User: The target is a TIGR03084 family protein with this sequence: MINEILDDLRAESAVLDDLVAPLDDWSAPTPAAGWTVAHQISHLRWTDRIAVLAATDPDAFAERLKTASPDLVDVGAAEPVTLAEWRASRVALEEALLGVPAGGKVPWFGPPMSPASMATARLMETWAHGQDVADALGVVREPTARLKHVAHIAVRAFGYAFLVNGMSAPQEPVRVQLTGPGGEVWAWGPEDAENRITGPALDFCLLATRRRHRDDLAVTAVGDVARAWLPIAQAFAGPPGSGREKESS

The starting binder is a nanobody (VHH) with this sequence: QVQLVESGGGMVQPGGSLRLSCAASGFSLLEAINVWVRRAPGKGPEWVSTILAGSSIASYADSVKGRFTISRDNAKNTLYLQMNSLKPEDTALYYCATYTYDDDLLDAHWGQGTQVTVSS

Modelled complex:
Amino acid sequence: MINEILDDLRAESAVLDDLVAPLDDWSAPTPAAGWTVAHQISHLRWTDRIAVLAATDPDAFAERLKTASPDLVDVGAAEPVTLAEWRASRVALEEALLGVPAGGKVPWFGPPMSPASMATARLMETWAHGQDVADALGVVREPTARLKHVAHIAVRAFGYAFLVNGMSAPQEPVRVQLTGPGGEVWAWGPEDAENRITGPALDFCLLATRRRHRDDLAVTAVGDVARAWLPIAQAFAGPPGSGREKESS
Amino acid sequence: QVQLVESGGGMVQPGGSLRLSCAASGFSLLEAINVWVRRAPGKGPEWVSTILAGSSIASYADSVKGRFTISRDNAKNTLYLQMNSLKPEDTALYYCATYTYDDDLLDAHWGQGTQVTVSS
């Protein structure tokens, strides 16, 4: 299980690596306010190193969090970074997650998670920050089956999305039925649910990572619960907020 | 059995201060994401603040930033919201909530709420 996820993480990282490796410099701004390509790569490298610390030395991780400041992420993203350092951090992360004993959990900024869940979260982060880099470079990335991991996190984060928007998660079931890049059907939830989300998997992932406005996407919600969820969907732990502004406003 | 109990609400004049408490039992607040939410009369729920697991890293809604402070006392397993420079628009029922994450299952718990009324 975790080896398949790590293979996919490696493949997703390679796509981003191929985008940034030939660049003369990483100074181009991205859609994330104040973040250049360098900030995006430094953030991914920094997060890998923190995850390695959490997986290999949980007590040291806990001590570091005690003194962490609110600007921790911005400071980490601003650190100088090289491609070799990011490549090394990716390798160290895989080794660290494989080294976690069976049934073990990795502490984090949210609830502790399994090594497999951490790897999936790292894949989602790599894809989402990779989208910011692709947008900065004017590149359209080919969608892959790895989008299923990103969509899975977004579906599993249903309750969190409501919580951070100050709402109790509705008990009515929701069917999420997405069209994968090869025309596959990817589905979560009961087939006969009245509340439904449908659309291309790419569009759902862009929505849930806040990399596109829902009005620029072909994602459809039917039913009161689905319509309440779509504007607040987020695949990441963090505050609620607006995503990218719509293109046609 | 997970339980969250809010207290510390009451009436206060504009410009005043209150500290809300949320006592947790049945789980450790340190291992969960902890949230304050409020519901003003005739309005929907509004997120106020979040404190992340294992840390003092916190975020705030723009409407309360600089006036409210979320904190956690790990020894008492209690979440706090320090509310300063209170305004009439802060009048609301305040809830604490937690969410945990075990084997990819999201589990959220809510308190019953404590009323805050800001009026002259």
């Amino acid at each position: 299980m975790i080896n398949e996820i790590l293979d996919d993480l490696r493949a997703e990282s390679a796509v981003l690596d191929d985008l940034v490796a030939p660049l003369d410099d990483w100074s181009a701004p991205t859609p994330a306010a104040g973040w250049t390509v360098a900030h995006q790569i430094s953030h991914l490298r920094w997060t890998d190193r923190i995850a390695v610390l959490a997986a290999t030395d949980p007590d040291a991780f806990a001590e570091r969090l005690k003194t962490a400041s609110p600007d921790l992420v911005d400071v980490g993203a601003a650190e100088p970074v090289t491609l070799a350092e990011w490549r090394a951090s990716r390798v160290a992360l895989e080794e660290a997650l494989l080294g976690v004993p069976a049934g073990g959990k990795v502490p984090w900024f949210g609830p502790p998670m399994s090594p497999a869940s951490m790897a999936t979260a790292r894949l989602m982060e790599t894809w989402a920050h990779g989208q910011d880099v692709a947008d900065a470079l004017g590149v359209v990335r080919e969608p892959t089956a790895r989008l299923k991991h990103v969509a899975h996190i977004a579906v599993r984060a249903f309750g969190y999305a409501f919580l951070v928007n100050g709402m109790s998660a509705p008990q009515e079931p929701v069917r999420v039925q997405l069209t994968g890049p090869g025309g596959e059907v990817w589905a979560w939830g009961p087939e006969d649910a009245e509340n439904r989300i449908t659309g291309p998997a790419l569009d759902f992932c862009l929505l849930a990572t806040r990399r596109r406005h829902r009005d620029d996407l072909a994602v459809t919600a039917v039913g009161d619960v689905a319509r309440a969820w779509l504007p607040i969907a987020q695949a990441f732990a963090g505050p609620p907020g607006s995503g990218r502004e719509k293109e046609s406003s | 059995q997970v339980q969250l109990v809010e207290s510390g609400g009451g009436m206060v004049q504009p410009g005043g201060s209150l500290r809300l408490s949320c006592a947790a039992s049945g789980f450790s607040l340190l291992e969960a994401i902890n949230v304050w939410v409020r519901r003003a009369p005739g309005k929907g729920p509004e997120w106020v603040s979040t404190i992340l697991a294992g840390s003092s890293i916190a975020s705030y809604a723009d409407s309360v930033k600089g006036r409210f402070t979320i904190s956690r006392d790990n020894a008492k397993n209690t979440l706090y919201l320090q509310m300063n420079s209170l305004k009439p628009e802060d009048t609301a029922l305040y809830y604490c909530a937690t969410y945990t994450y075990d084997d990819d299952l999201l589990d959220a718990h809510w308190g019953q709420g404590t009323q805050v009324t800001v009026s002259s």

Where do they meet?

Reply: The nanobody's CDR2 lies against a target loop carrying F109, G110 and P111, and reaches target L65. CDR1 and CDR3 sit between that loop and a target helix bearing Y160 and L163, while framework residues cover the end of the helix and target G166 to S168. Numbering runs sequentially along each chain, without an antibody scheme. Every structure and change in binding here is computed, not measured.

User: What does the mutation D104->F in CDR3 do?

Reply: It ranks lower than the start. Binder D104 only grazes target S117 and R156, and the F104 variant cannot be placed reliably, so its contacts are unknown. An aromatic ring may suit these polar neighbors less well than a carboxylate does. The start remains the current lead.

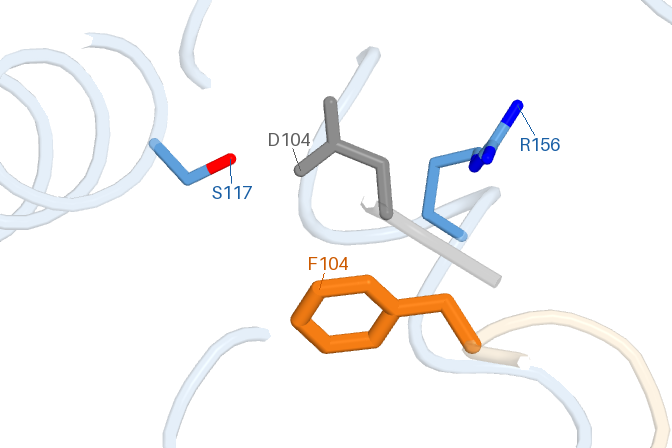
D104->F is shown near target S117 and R156, with the variant laid onto the earlier pose, the old side chain gray, the new one orange and target residues blue. Here and below, any dashes link polar atoms that lie close in one sampled model; the description keeps to bonds found in a majority of the models.

User: How about I33->L + Y101->W, in CDR1 and CDR3?

Reply: The pair is a predicted loss and is dropped. In the current lead, binder I33 rests against target G110, P111 and Y160, and binder Y101 against target P111. The variant has no dependable pose. Different branching or a larger ring could spoil the fit around that proline, but neither mutation can be blamed separately.

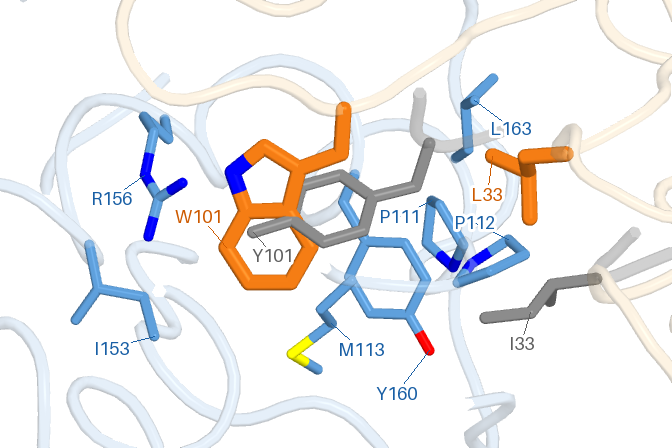
I33->L + Y101->W is shown with target residues including P111, Y160 and L163.

User: What happens with T98->G in CDR3?

Reply: Computed binding is about the same. Binder T98 has only marginal contact with target L163, and glycine has no consistent partner, so this side chain seems to add little to the interface. The current lead keeps T98.

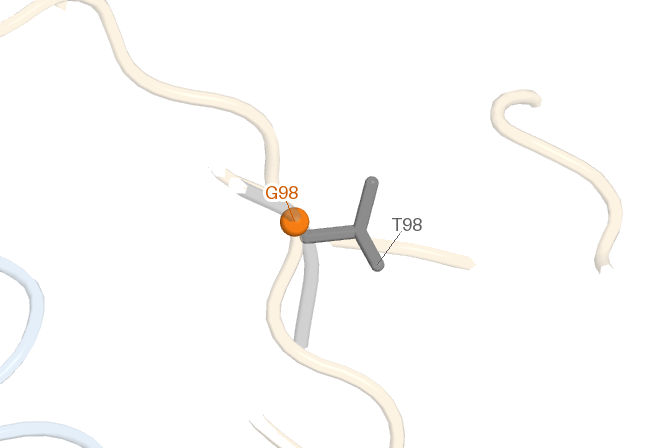
T98->G is shown with no target residue close enough to draw.

User: And a glycine in CDR2, L52->G?

Reply: This mutation is predicted to destabilize the complex. Binder L52 leans on the ring of target F109. The variant's pose is uncertain, but glycine has no side chain to cover that ring, so lost hydrophobic packing is a plausible cause. L52 stays.

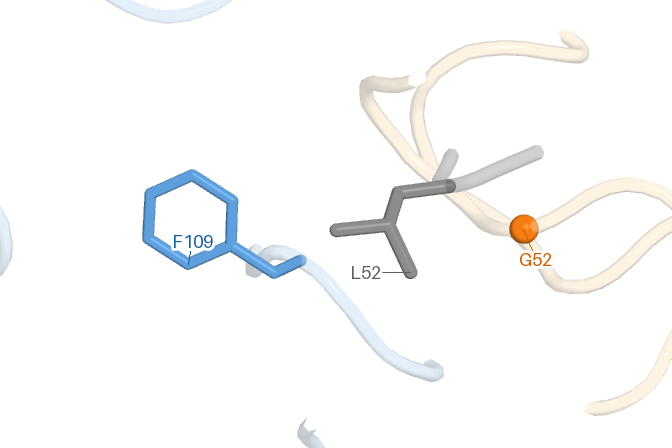
L52->G is shown beside target F109.

User: How does Y101->R in CDR3 fare?

Reply: It ranks higher. The tyrosine contacts only target P111, whereas arginine keeps that contact, reaches target M113 and hydrogen bonds to the backbone of target P112. Arginine has a long aliphatic stem for packing and a tip that donates hydrogen bonds, which probably lets it engage more of this loop. Binder S59 loses its contact with target P239. The R101 variant becomes the current lead.

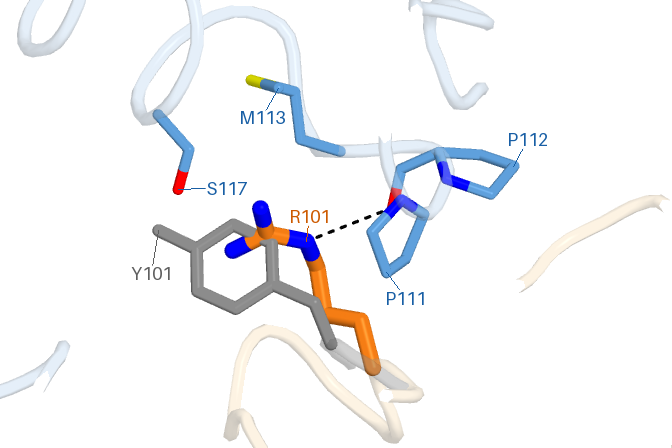
Y101->R is shown with target P111, P112, M113 and S117.

User: What about Y99->L, also in CDR3?

Reply: The ranking is essentially unchanged. Binder Y99 lies against target G159, Y160 and L163 and hydrogen bonds to the Y160 backbone. Leucine retains only the packing with Y160 and L163. Elsewhere, binder L105 gains target R156 and binder L106 gains target P111 and A157, while binder W47 loses target P239 and binder D104 loses a backbone hydrogen bond to target R156. These shifts may cancel out. Y99 is kept.

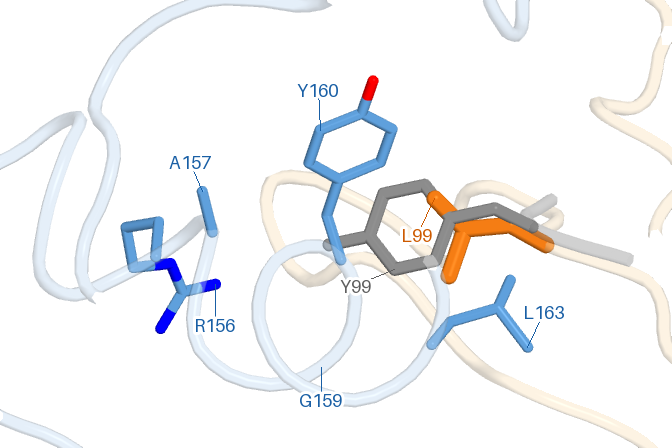
Y99->L is shown with target residues including G159, Y160 and L163.

User: What does S56->D in CDR2 give?

Reply: Computed binding goes down, so this mutation is left behind. Serine and aspartate both merely brush target L65 and K66, and the contacts do not explain the loss. No salt bridge appears, even with a lysine close to the new acid.

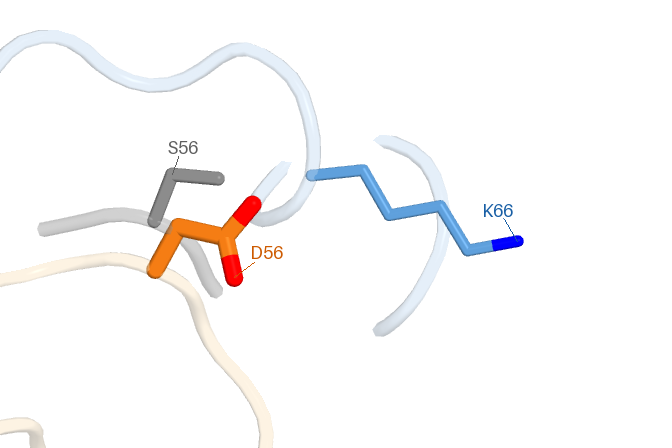
S56->D is shown near target K66.

User: And G54->Y in the same loop?

Reply: This step is predicted to stabilize the complex. Binder G54 hardly reaches target A62, L65 and K66. Tyrosine settles against target F61 and A62 in a helix and P107 and P112 in the loop, so its ring probably fills a largely nonpolar space between them. Binder A53 also gains packing with target F109, while binder I57 loses target A68. Y54 joins R101 in the current lead.

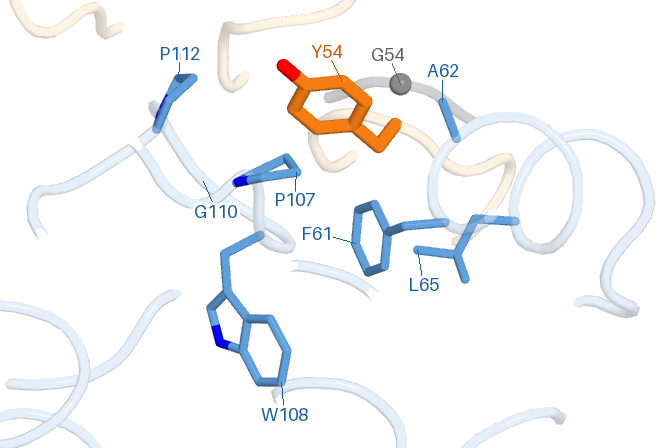
G54->Y is shown with target residues including F61, A62, P107 and P112.

User: What comes of S56->Q + D104->E, in CDR2 and CDR3?

Reply: Together they give a predicted gain, and both are carried forward. Before this step, the current lead has binder S56 hydrogen bonded to the backbone of target A68, and binder D104 in a salt bridge with target K105. Afterward, Q56 only skims target L65, K66 and A68, while E104 hydrogen bonds to target S117 and makes a backbone hydrogen bond to target R156. Glutamate's extra methylene may help it reach polar partners, but the mutations come together, so neither gets the credit alone.

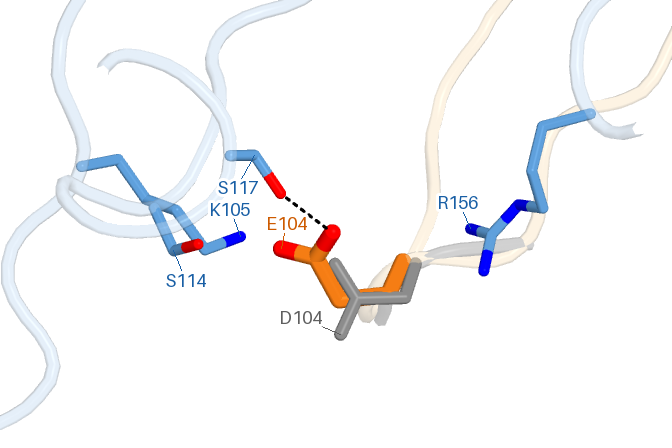
D104->E is shown with target K105, S114, S117 and R156.

User: What if that position then takes E104->Y?

Reply: The variant ranks lower. Tyrosine lies against target R156 but makes neither of the glutamate's hydrogen bonds. Binder R101 also loses its hold on target P111, P112 and M113, although binder S55 gains target F109 and binder L106 gains target G159. Taken with D104->F, this suggests that the position prefers an acid to a bulky ring. E104 stays.

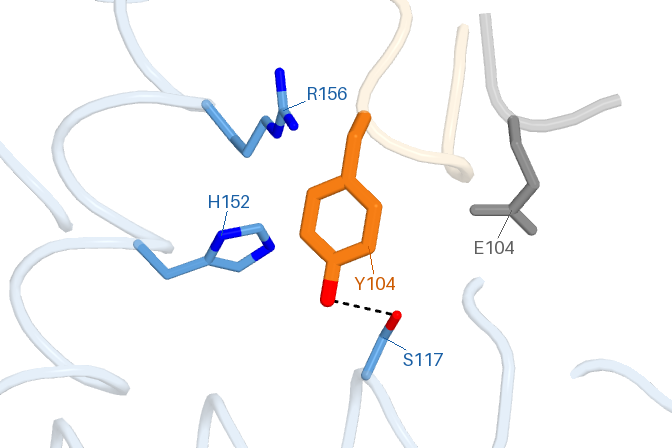
E104->Y is shown near target S117, H152 and R156, with the old binder laid onto the new pose.

User: How does A108->V in CDR3 compare?

Reply: Computed binding goes up. Alanine is scarcely in contact with target L163, whereas valine fits against both G159 and L163. A glycine leaves room on a helix surface, and valine's methyl groups plausibly occupy it. Binder P45, I57 and E104 gain packing with target M167, A68 and S114, respectively, while binder W47, A53 and W110 lose it with target P239, F109 and G166. The current lead now includes V108.

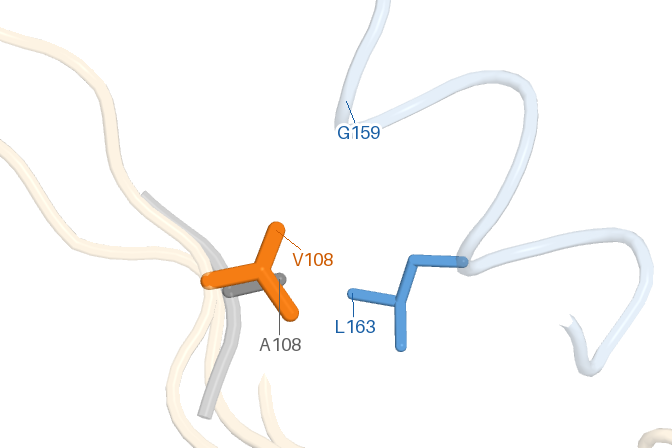
A108->V is shown with target G159 and L163.

User: And S59->V in CDR2?

Reply: It ranks about level with the current lead. Binder S59 has no persistent target contact, and valine only just reaches target P239, probably burying too little surface to matter. S59 is retained.

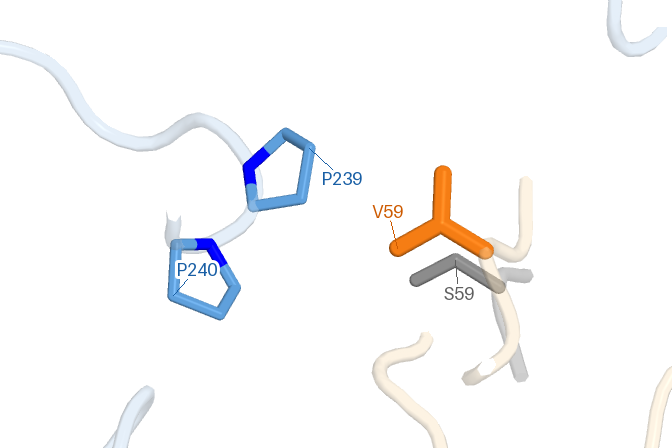
S59->V is shown near target P239 and P240.

User: What is the effect of S55->M + Y99->W, in CDR2 and CDR3?

Reply: The result is a large predicted loss, and neither mutation is kept. Binder M55 retains serine's contact with target L65 and adds target F109. Binder W99 meets target P111 and Y160, just as Y99 does in the current lead. Elsewhere, binder I57 trades target F109 for S69, binder Y54 loses target L65, and binder E104 loses a hydrogen bond to the backbone of target S114. The larger side chains may displace their neighbors, but this step cannot tell which mutation is responsible.

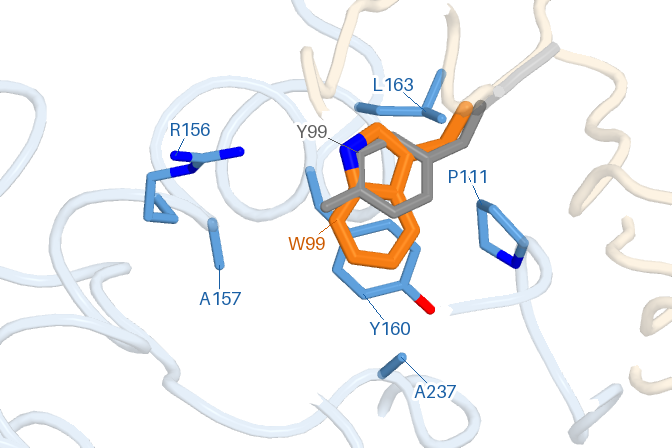
Y99->W is shown with target residues including P111, Y160 and L163.

User: What does R101->Y do in this background?

Reply: Restoring the tyrosine is predicted to destabilize the complex. Like arginine, it contacts target P111 and hydrogen bonds to the backbone of target P112, but it rests on P112 instead of M113. Binder W47, A53 and L106 gain target N165, F109 and P111, respectively, while binder P45, Y54 and I57 lose target M167, L65 and A68. Since the hydrogen bond survives, arginine's advantage may lie in its charge or in its reach to M113, which tyrosine lacks in both backgrounds. R101 stays.

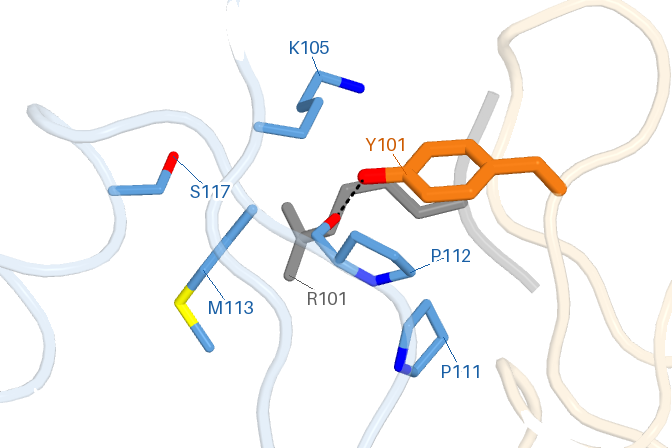
R101->Y is shown with target residues including P111, P112 and M113.

User: Which design ranks highest overall?

Reply: It carries G54->Y + S56->Q + Y101->R + D104->E + A108->V and ranks far higher than the start, with a confidently predicted interface. Its sequence is: QVQLVESGGGMVQPGGSLRLSCAASGFSLLEAINVWVRRAPGKGPEWVSTILAYSQIASYADSVKGRFTISRDNAKNTLYLQMNSLKPEDTALYYCATYTRDDELLDVHWGQGTQVTVSS

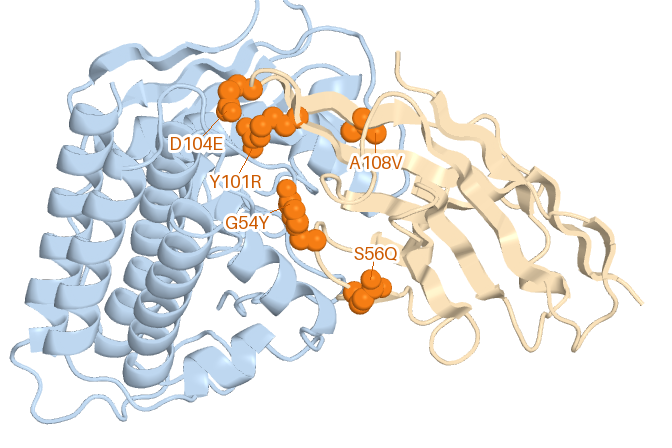
The whole final complex is shown with the target pale blue, the binder pale orange and the side chains that differ from the start as orange spheres.

User: What does this target want from a binder?

Reply: The predictions favor close packing around the target loop from P107 to M113. That means an aromatic ring at binder position 54, between the loop and target F61, a hydrophobic side chain at binder 52 against target F109, and arginine at binder 101 along target P111 to M113. Binder A53 adds a backbone hydrogen bond to target F109, and binder I33 and Y99 link the loop to target Y160, with leucine about as good at 99.

Around target G159 and L163, they favor nonpolar cover, with valine at binder 108 alongside V35 and W110. At binder 104 they favor an acid: in the final model, E104 forms a salt bridge with target K105 and hydrogen bonds with target S114, S117 and R156.

On the binder, the predictions argue against aromatic rings at 104, glycine at 52, aspartate at 56 and tyrosine in place of R101. They also disfavor I33->L + Y101->W and especially S55->M + Y99->W, each judged only as a pair. The mutations at binder 98 and 59, on the fringe of the interface, make little predicted difference.